Q: The target is the polymer-forming cytoskeletal protein from Leptonema, possibly one domain of it. What are the two starting sequences?

A: Everything here, structures and outcomes alike, is an in silico prediction based on a model's interface score; nothing is measured.

Target sequence: MAVNLNQTLLGPKTVLRDNTVFVDEKLIIEGQVFARKIDAGNNPVIIGAGAEVIVETEILGSEIVVLGRVKGELKAKNEIIVSEKGSVEGNLTAPKIKLDPTASVSGVLRH

Starting minibinder, the first current lead: SELKLKLKIKPEGSSEELTYFAVLDEDGNIVASEYEDDEDEEVPIELESKPFPSKEKDGFGAEEIQELARLIIEKTSDDFKDVELLSIEVFDDN

The two are predicted to dock like this:
């Protein structure tokens, strides 16, 4: 039995500045990312509680989970979850969007 | 272009979650609602005033949806003492 454990972790002390960030595996962000675009393909993007992510265009993934702070457009193939204390400044596009009552979203939900 | 909501709530002192479904039209009005249980029950919730306008052309305002969920729970809690809202889910019929 094979278990795929591949993932990219950007730790809490990481500051990444880039144009386009392509990651073809699960992406976990615990630090700071300032980019034009983040594209995880058909893989999850997890934005951790202490993370800050700012994109000029969009964040793409199969699922996007926000526990930290995000500015930009989130587009998930399957689901977006904004968890307790999660914060999004921008619009959410996904067939299924789940919000914690304490989540802060200052944009529109598109599904 | 309907908006479908699934609200999970938990009355104070209860070990069980309840699920509430609502369907909103493009103007943000609730056009159908029910609690999920083993029996086919209709429990209409009538809002005596319209919700906040949610007239974004491409979607529904997130703050308005969260406020609507709170209003629904306030009206529902007349039968329960202190009801906790656990999650708000916007979904398609898939």
């Amino acid at each position: 039995m094979a278990v795929n454990l591949n993932q990219t972790l950007l730790g809490p002390k990481t500051v990444l500045r880039d144009n386009t960030v392509f990651v073809d595996e699960k992406l976990i962000i615990e630090g700071q990312v300032f980019a034009r675009k983040i594209d995880a393909g058909n893989n999850p993007v997890i934005i951790g509680a202490g993370a800050e992510v700012i994109v000029e265009t969009e964040i793409l993934g199969s699922e996007i989970v926000v526990l930290g702070r995000v500015k930009g457009e989130l587009k998930a193939k399957n689901e977006i979850i904004v968890s307790e204390k999660g914060s999004v400044e921008g619009n959410l596009t996904a067939p299924k969007i789940k919000l914690d009552p304490t989540a802060s979203v200052s944009g529109v939900l598109r599904h | 272009s309907e908006l479908k909501l699934k609200l999970k709530i938990k009355p104070e002192g209860s070990s069980e979650e309840l699920t509430y479904f609502a369907v909103l039209d493009e103007d943000g009005n609730i056009v159908a609602s029910e609690y999920e249980d083993d029996e086919d029950e209709e429990v209409p919730i009538e809002l005596e005033s319209k919700p906040f306008p949610s007239k974004e052309k491409d979607g529904f305002g997130a703050e308005e949806i969260q406020e609507l969920a709170r209003l629904i729970i306030e009206k529902t809690s007349d039968d329960f003492k202190d009801v906790e809202l656990l999650s708000i889910e916007v979904f398609d019929d898939n």

Q: The first step is I65Q, in the binder's helix 1. How does it fare?

A: The predicted effect is strongly negative, so I65 stays. In the current lead, the binder's I65 rests against the target's L109, one nonpolar side chain against another. With Q65 the model finds no placement it trusts, so no replacement contact can be read. A likely reason is polarity: glutamine's amide is a poor partner for a leucine side chain.

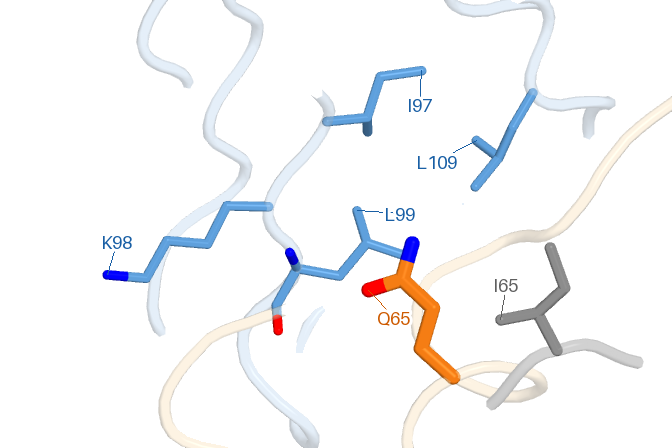
I65Q, with the old side chain in gray, the new one in orange and target residues I97, K98, L99 and L109 in blue; the variant is laid onto the earlier design's pose. In every panel, a dashed line is a polar contact in that particular model; the discussion ignores those that don't recur across predictions.

Q: Next is F60V, in the loop just before helix 1. What does trading the aromatic ring for a small branched side chain do?

A: The swap is neutral by the score, and the current lead keeps F60. Before and after, the binder's residue 60 forms a backbone-to-backbone hydrogen bond with the target's L109. That bond doesn't depend on the side chain, which probably explains why losing the ring matters so little.

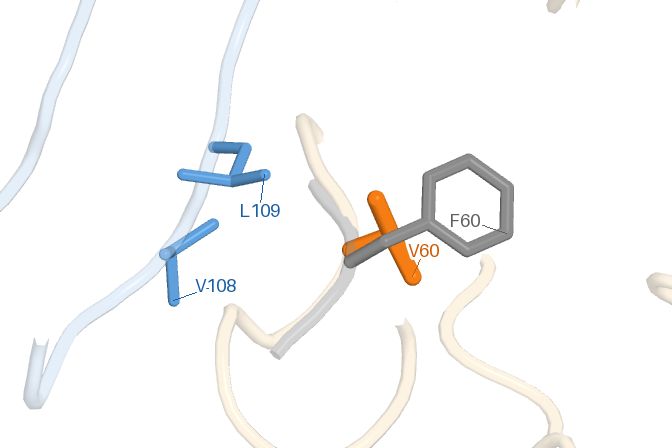
F60V beside target residues V108 and L109.

Q: Now I88S, in the binder's strand 4. What is the result?

A: The modelled interface deteriorates badly, and I88 is retained. I88 shares a backbone-to-backbone hydrogen bond with the target's L99. Serine has a backbone too, yet the model no longer places this residue with confidence. The side chain therefore seems to matter as well, and serine's small, polar one may give too little nonpolar support next to a leucine.

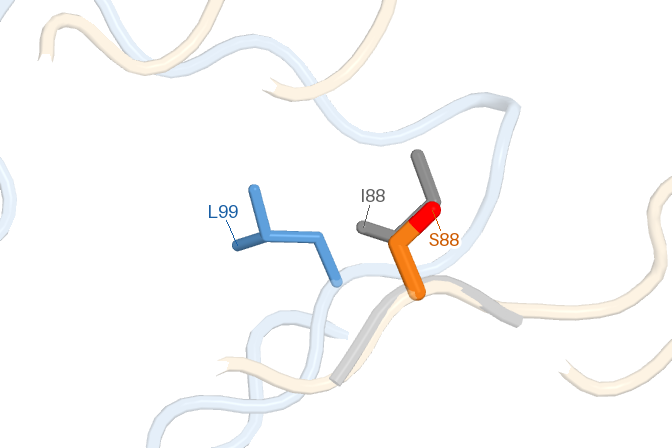
I88S beside target residue L99.

Q: The next swap is A62P, in helix 1. How does proline do there?

A: It is a far poorer predicted binder, so the alanine remains. A62 does two jobs in the current lead: its small side chain sits against the target's V105 and L109, and its backbone hydrogen-bonds with the backbone of the target's G107. Once proline is in, neither contact can be read with confidence. Proline lacks the backbone N–H of other residues and often disturbs helices, which is a plausible cause.

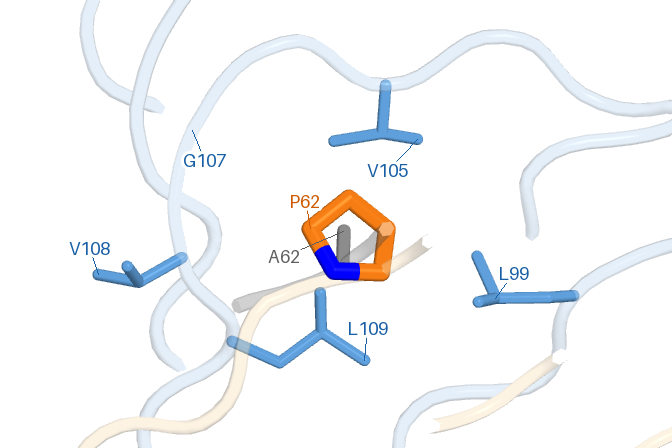
A62P among target residues L99, V105, G107, V108 and L109.

Q: E12A removes a negative charge from a loop near the start of the binder. Does that register?

A: Hardly at all: the variant scores level with the current lead, which keeps E12. Neither the glutamate nor the alanine has a lasting contact with the target. With no partner to lose, a neutral outcome is what one would expect.

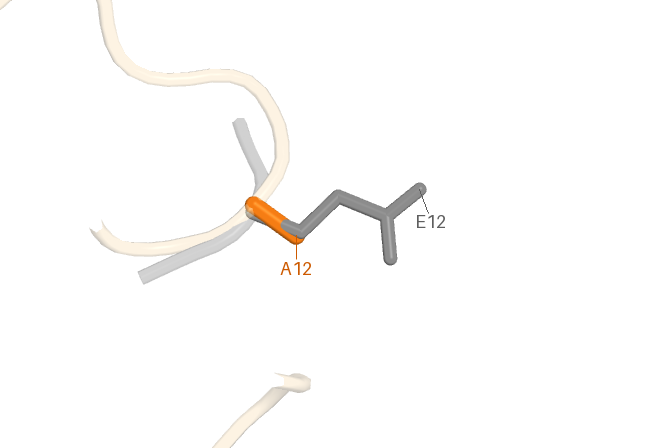
E12A, with no target residue close enough to be drawn.

Q: In strand 4, L86F puts an aromatic ring where there was a leucine. Better or worse?

A: It scores below the current lead, a plain loss though not a drastic one, so L86 is kept. The leucine only grazes the target's D100 and P101, and the phenylalanine has no pose the model trusts. Both side chains are nonpolar, so polarity doesn't account for the drop. The ring's extra bulk may be hard to accommodate, but the contacts don't settle it.

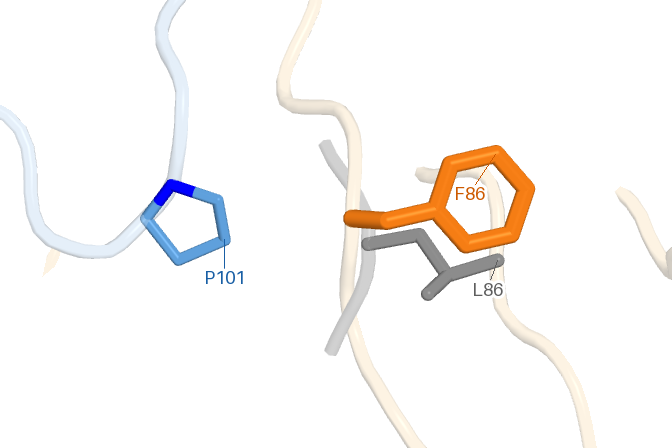
L86F beside target residue P101.

Q: D58L exchanges a charged loop residue for a greasy one. What is the prediction?

A: The predicted effect is negative, and D58 stays. In the current lead, this aspartate lies against the target's R110, so opposite charges are close together. L58 can't offer that attraction, and its position in the model is uncertain. The lost charge is the simplest explanation.

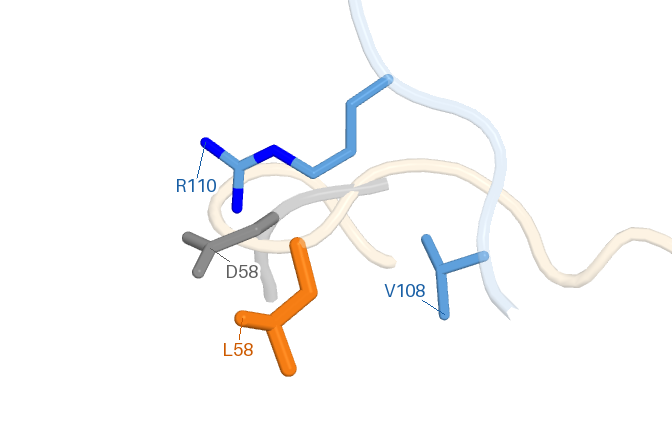
D58L beside target residues V108 and R110.

Q: One residue along, G59F fills a glycine position in the same loop with a large ring. How does that turn out?

A: The variant is inferior by the score, so the glycine is kept. G59 makes only glancing contact with the target's V108 and L109. One might hope a ring would add nonpolar contact with them, but the model doesn't settle on a position for F59. Glycine has no side chain, so the likeliest problem is the sudden bulk.

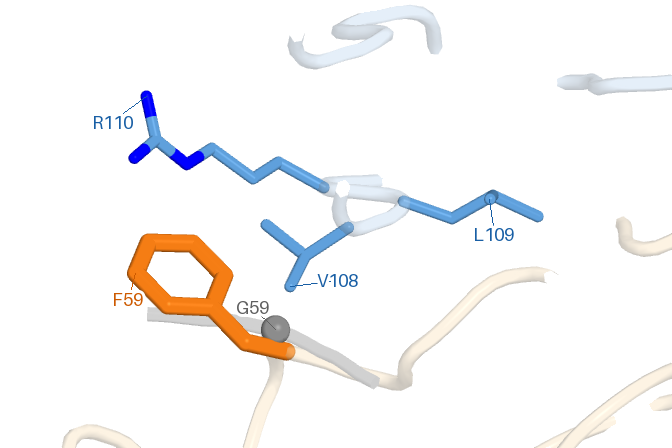
G59F beside target residues V108, L109 and R110.

Q: Back in strand 4, E89P replaces a glutamate with proline. What follows?

A: The modelled interface worsens greatly, and E89 remains. The glutamate forms a salt bridge with the target's K96 and lies alongside it. Proline carries no charge to answer that lysine, and the variant shows no dependable contact in its place. Proline also tends to fit poorly within strands, so the damage may not come from the lost charge alone.

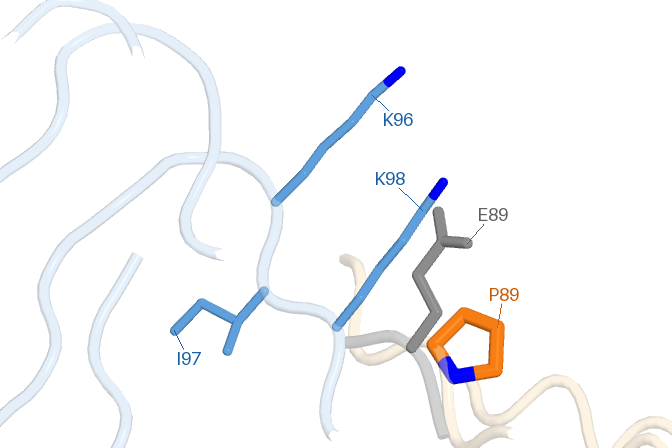
E89P beside target residues K96, I97 and K98.

Q: The next step makes two swaps in the loop before helix 1, D58Q and F60L. How does the pair do?

A: Together they make a poorer predicted binder, and neither is carried forward. Before the change, D58 lies against the target's R110 and F60 shares its backbone hydrogen bond with L109. Afterwards, neither new residue is placed reliably. Glutamine is polar but uncharged, so the lost attraction to R110 may contribute. The pair was not separated, however, so the fall can't be assigned to either swap.

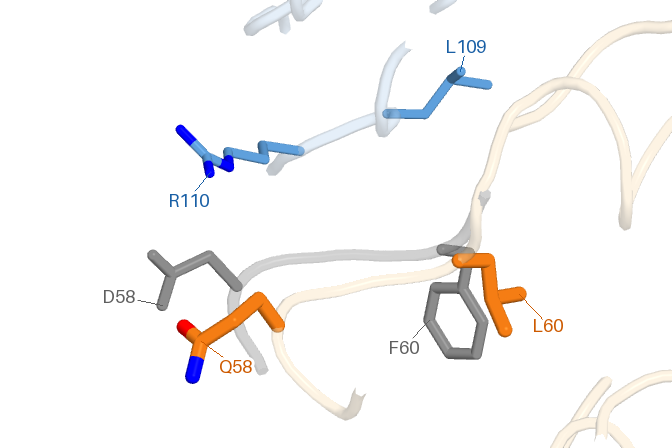
D58Q and F60L beside target residues L109 and R110.

Q: I65M keeps helix 1's position 65 nonpolar. Is that enough?

A: Not according to the model: the variant scores below the current lead, though the drop is smaller than with glutamine. I65 stays in contact with the target's L109, while M65 has no trustworthy placement. Polarity can't be the whole story here, since methionine is nonpolar too. Its longer, unbranched side chain may simply fill the space less well than isoleucine.

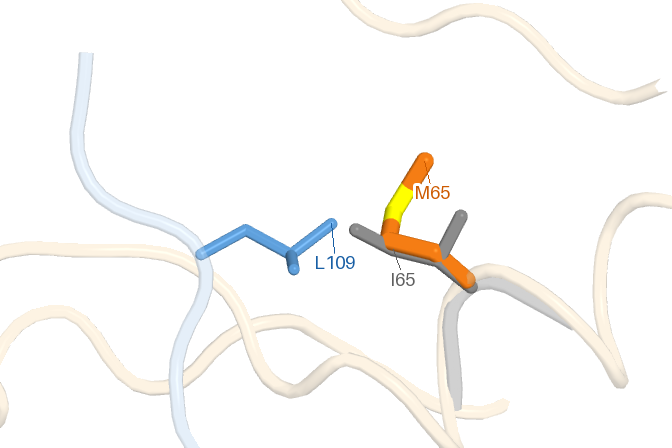
I65M beside target residue L109.

Q: D58I puts another nonpolar side chain at loop position 58. What is the outcome?

A: The predicted effect is again negative, and the aspartate is retained. As with leucine, the contact between the binder's residue 58 and the target's R110 is no longer seen with confidence. Isoleucine has a different shape but the same shortcoming, no negative charge, which fits the idea that charge matters here.

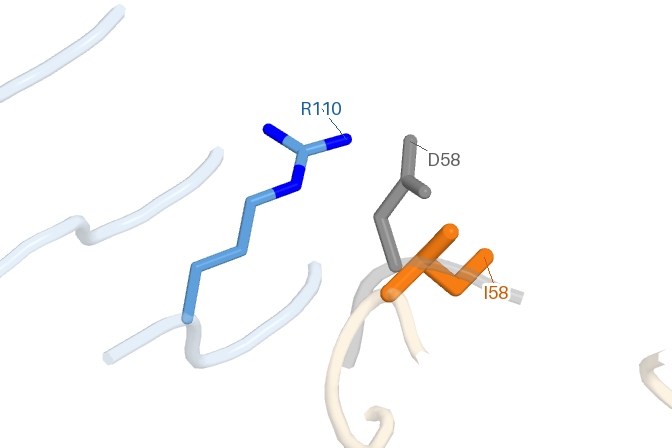
D58I beside target residue R110.

Q: I88L changes strand 4's position 88 from one nonpolar residue to another of the same size. Does the score move?

A: It stays about where it was, and the current lead keeps I88. L88 preserves the backbone-to-backbone hydrogen bond with the target's L99. Set against the serine result, this suggests that position 88 tolerates a change of shape as long as the side chain stays large and nonpolar.

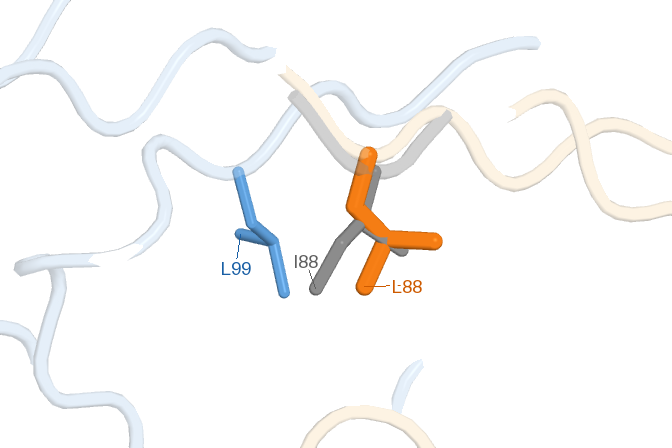
I88L beside target residue L99.

Q: Another double step joins E56K, in a loop, with I88D, in strand 4. How do they fare?

A: The pair ranks far below the current lead, so both original residues stay. E56 only brushes the target's V108, whereas I88 holds the backbone hydrogen bond with L99. Neither lysine nor aspartate gets a confident position. A charged side chain at 88 probably suits this nonpolar spot badly, in line with the serine result, but the step doesn't show what E56K does by itself.

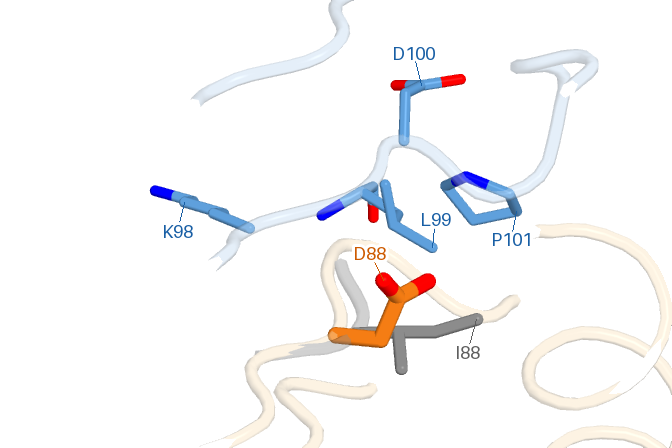
I88D beside target residues K98, L99, D100 and P101, laid onto the earlier design's pose.

Q: Next come G61P, in the loop leading into helix 1, and Q66M, within that helix. What does the model say?

A: The modelled interface improves, and both swaps enter the current lead. P61 touches the target's G107 and V108 as lightly as G61 did. The clearer change is at 66. Q66 lies against the target's L99 and its side chain hydrogen-bonds to the backbone of A103; M66 gives up that bond, keeps L99 and adds P101. More nonpolar contact may outweigh the lost bond, but with two swaps made together, the gain can't be divided between them.

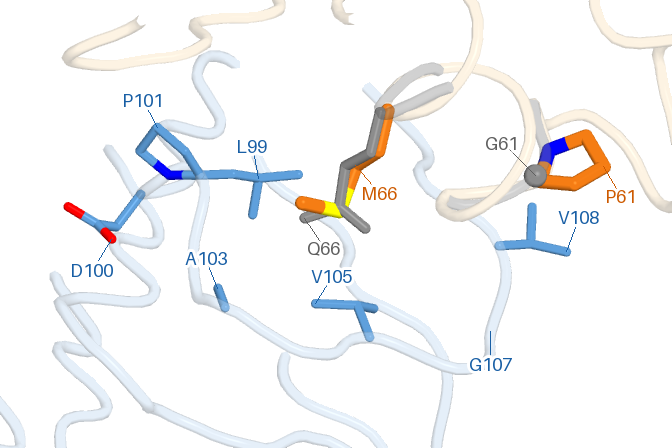
G61P and Q66M among target residues L99, D100, P101, A103, V105, G107 and V108.

Q: With P61 and M66 now in place, D92P changes a residue near the end of strand 4. How does it compare?

A: It scores above the current lead and replaces it, so P92 is carried forward. D92 touches the target's H111; P92 reaches both H111 and R110. Nearby, the binder's E89 now also lies against the target's K98, and V90 against L109. An uncharged, nonpolar side chain seems to suit this spot better than aspartate, though the neighbouring shifts may share in the gain.

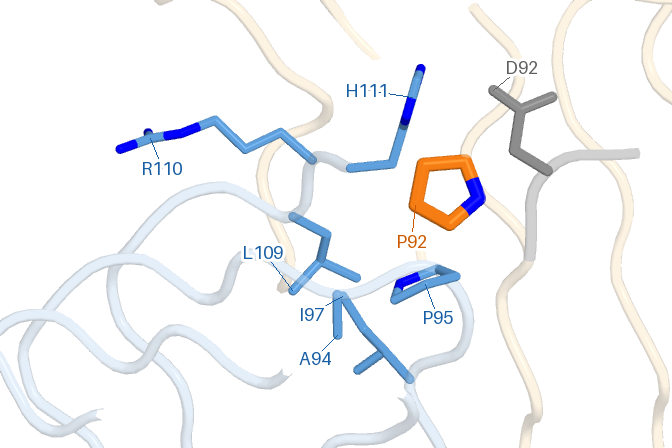
D92P among target residues A94, P95, I97, L109, R110 and H111, with the old binder laid onto the new pose.

Q: The following step pairs I65Y, in helix 1, with L85W, in strand 4. What do two larger aromatic residues do?

A: The result is a much poorer predicted binder, and the current lead keeps I65 and L85. Those residues contact the target's L109 and P101 respectively, and neither replacement is placed with any certainty. Extra bulk at both sites is a reasonable suspect. Because the swaps arrive together, their separate effects stay unknown.

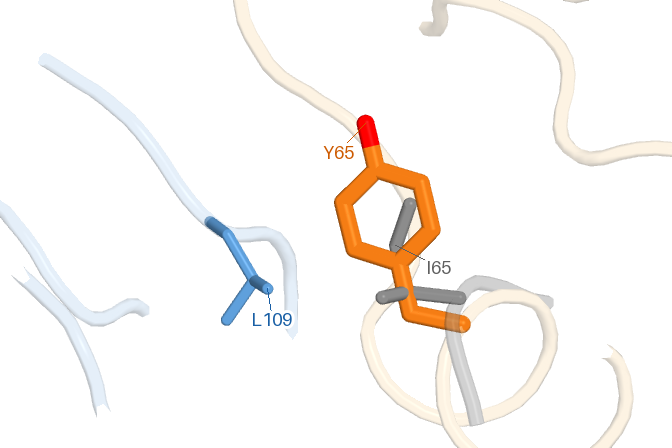
I65Y, from the step that also carries L85W, beside target residue L109.

Q: Position 92 changes again, this time P92I. Does isoleucine do better or worse than the proline?

A: It is superior by the score, so I92 replaces P92 in the current lead. The proline touches the target's R110 and H111; isoleucine keeps both and adds L109. Its backbone also hydrogen-bonds to H111, and the side chain of the binder's N94 now makes a hydrogen bond to H111's backbone. The larger nonpolar side chain probably helps by reaching L109, with the new hydrogen bonds as possible contributors.

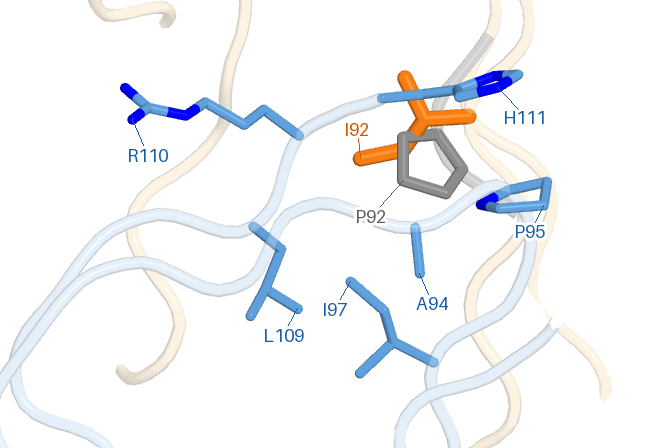
P92I among target residues A94, P95, I97, L109, R110 and H111.

Q: And L85V, a slightly smaller nonpolar residue in strand 4?

A: The score is essentially unchanged, and L85 stays. Both leucine and valine rest against the target's P101. The contact is nonpolar either way, so the modest loss of size appears to cost nothing measurable in the model.

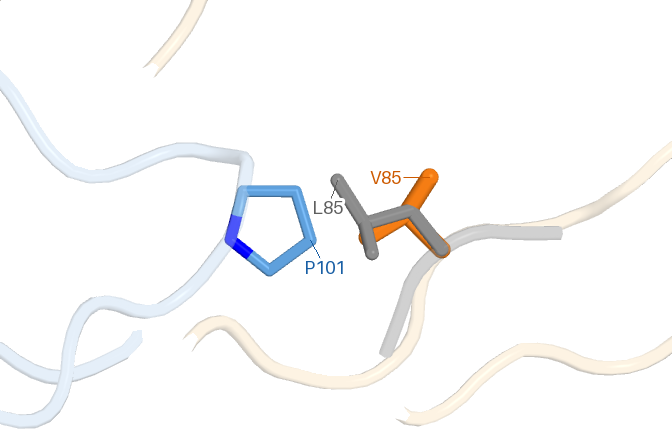
L85V beside target residue P101.

Q: Which design finishes as the overall best?

A: The one carrying G61P, Q66M and D92I, the last reached by way of proline. It scores far above the starting design, and its modelled interface is confident. Whether it truly binds is unknown.

Final binder sequence: SELKLKLKIKPEGSSEELTYFAVLDEDGNIVASEYEDDEDEEVPIELESKPFPSKEKDGFPAEEIMELARLIIEKTSDDFKDVELLSIEVFIDN

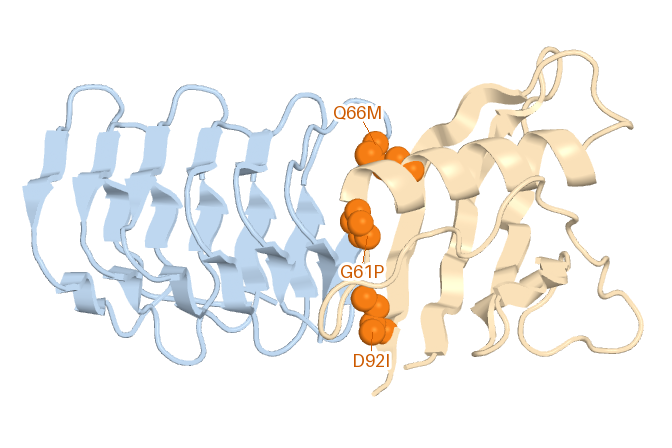
The whole final complex, with the target in pale blue, the binder in pale orange and the side chains that differ from the start shown as orange spheres.

Q: What, then, does this target want from a binder?

A: The predictions favor a strand that pairs with the target's 96–99 stretch and a loop and helix that cover 105–109. In strand 4, position 88 needs a large nonpolar side chain: isoleucine and leucine score alike, serine does far worse, and aspartate fails in a pair. Position 89 favors glutamate, whose negative charge meets the target's K96; proline is best avoided there. At 92, isoleucine is predicted to beat proline, and proline to beat aspartate, so nonpolar reach toward L109, R110 and H111 looks valuable. Position 85 accepts leucine or valine against P101, while 86 is better left as leucine than made phenylalanine.

In helix 1, position 65 favors isoleucine against L109. Glutamine is much worse and methionine also loses, so being nonpolar isn't sufficient. Position 62 favors a small alanine with its backbone free to bond with G107, and not proline. Methionine at 66 adds contact with P101, but its benefit was seen only alongside proline at 61.

In the loop before the helix, aspartate at 58 scores above leucine and isoleucine, which fits a role for negative charge near R110. That role remains tentative, because the final model shows no firm contact there. Glycine at 59 is favored over a bulky ring. Position 60 works mainly through its backbone, since valine matches phenylalanine; leucine was tried only with a change at 58.

Some changes simply have little to act on: E12 lies away from the interface, and losing its charge leaves the prediction where it was. Overall, the model rewards nonpolar side chains that reach the target's leucines and prolines, negative charge facing K96, and backbones left free to pair.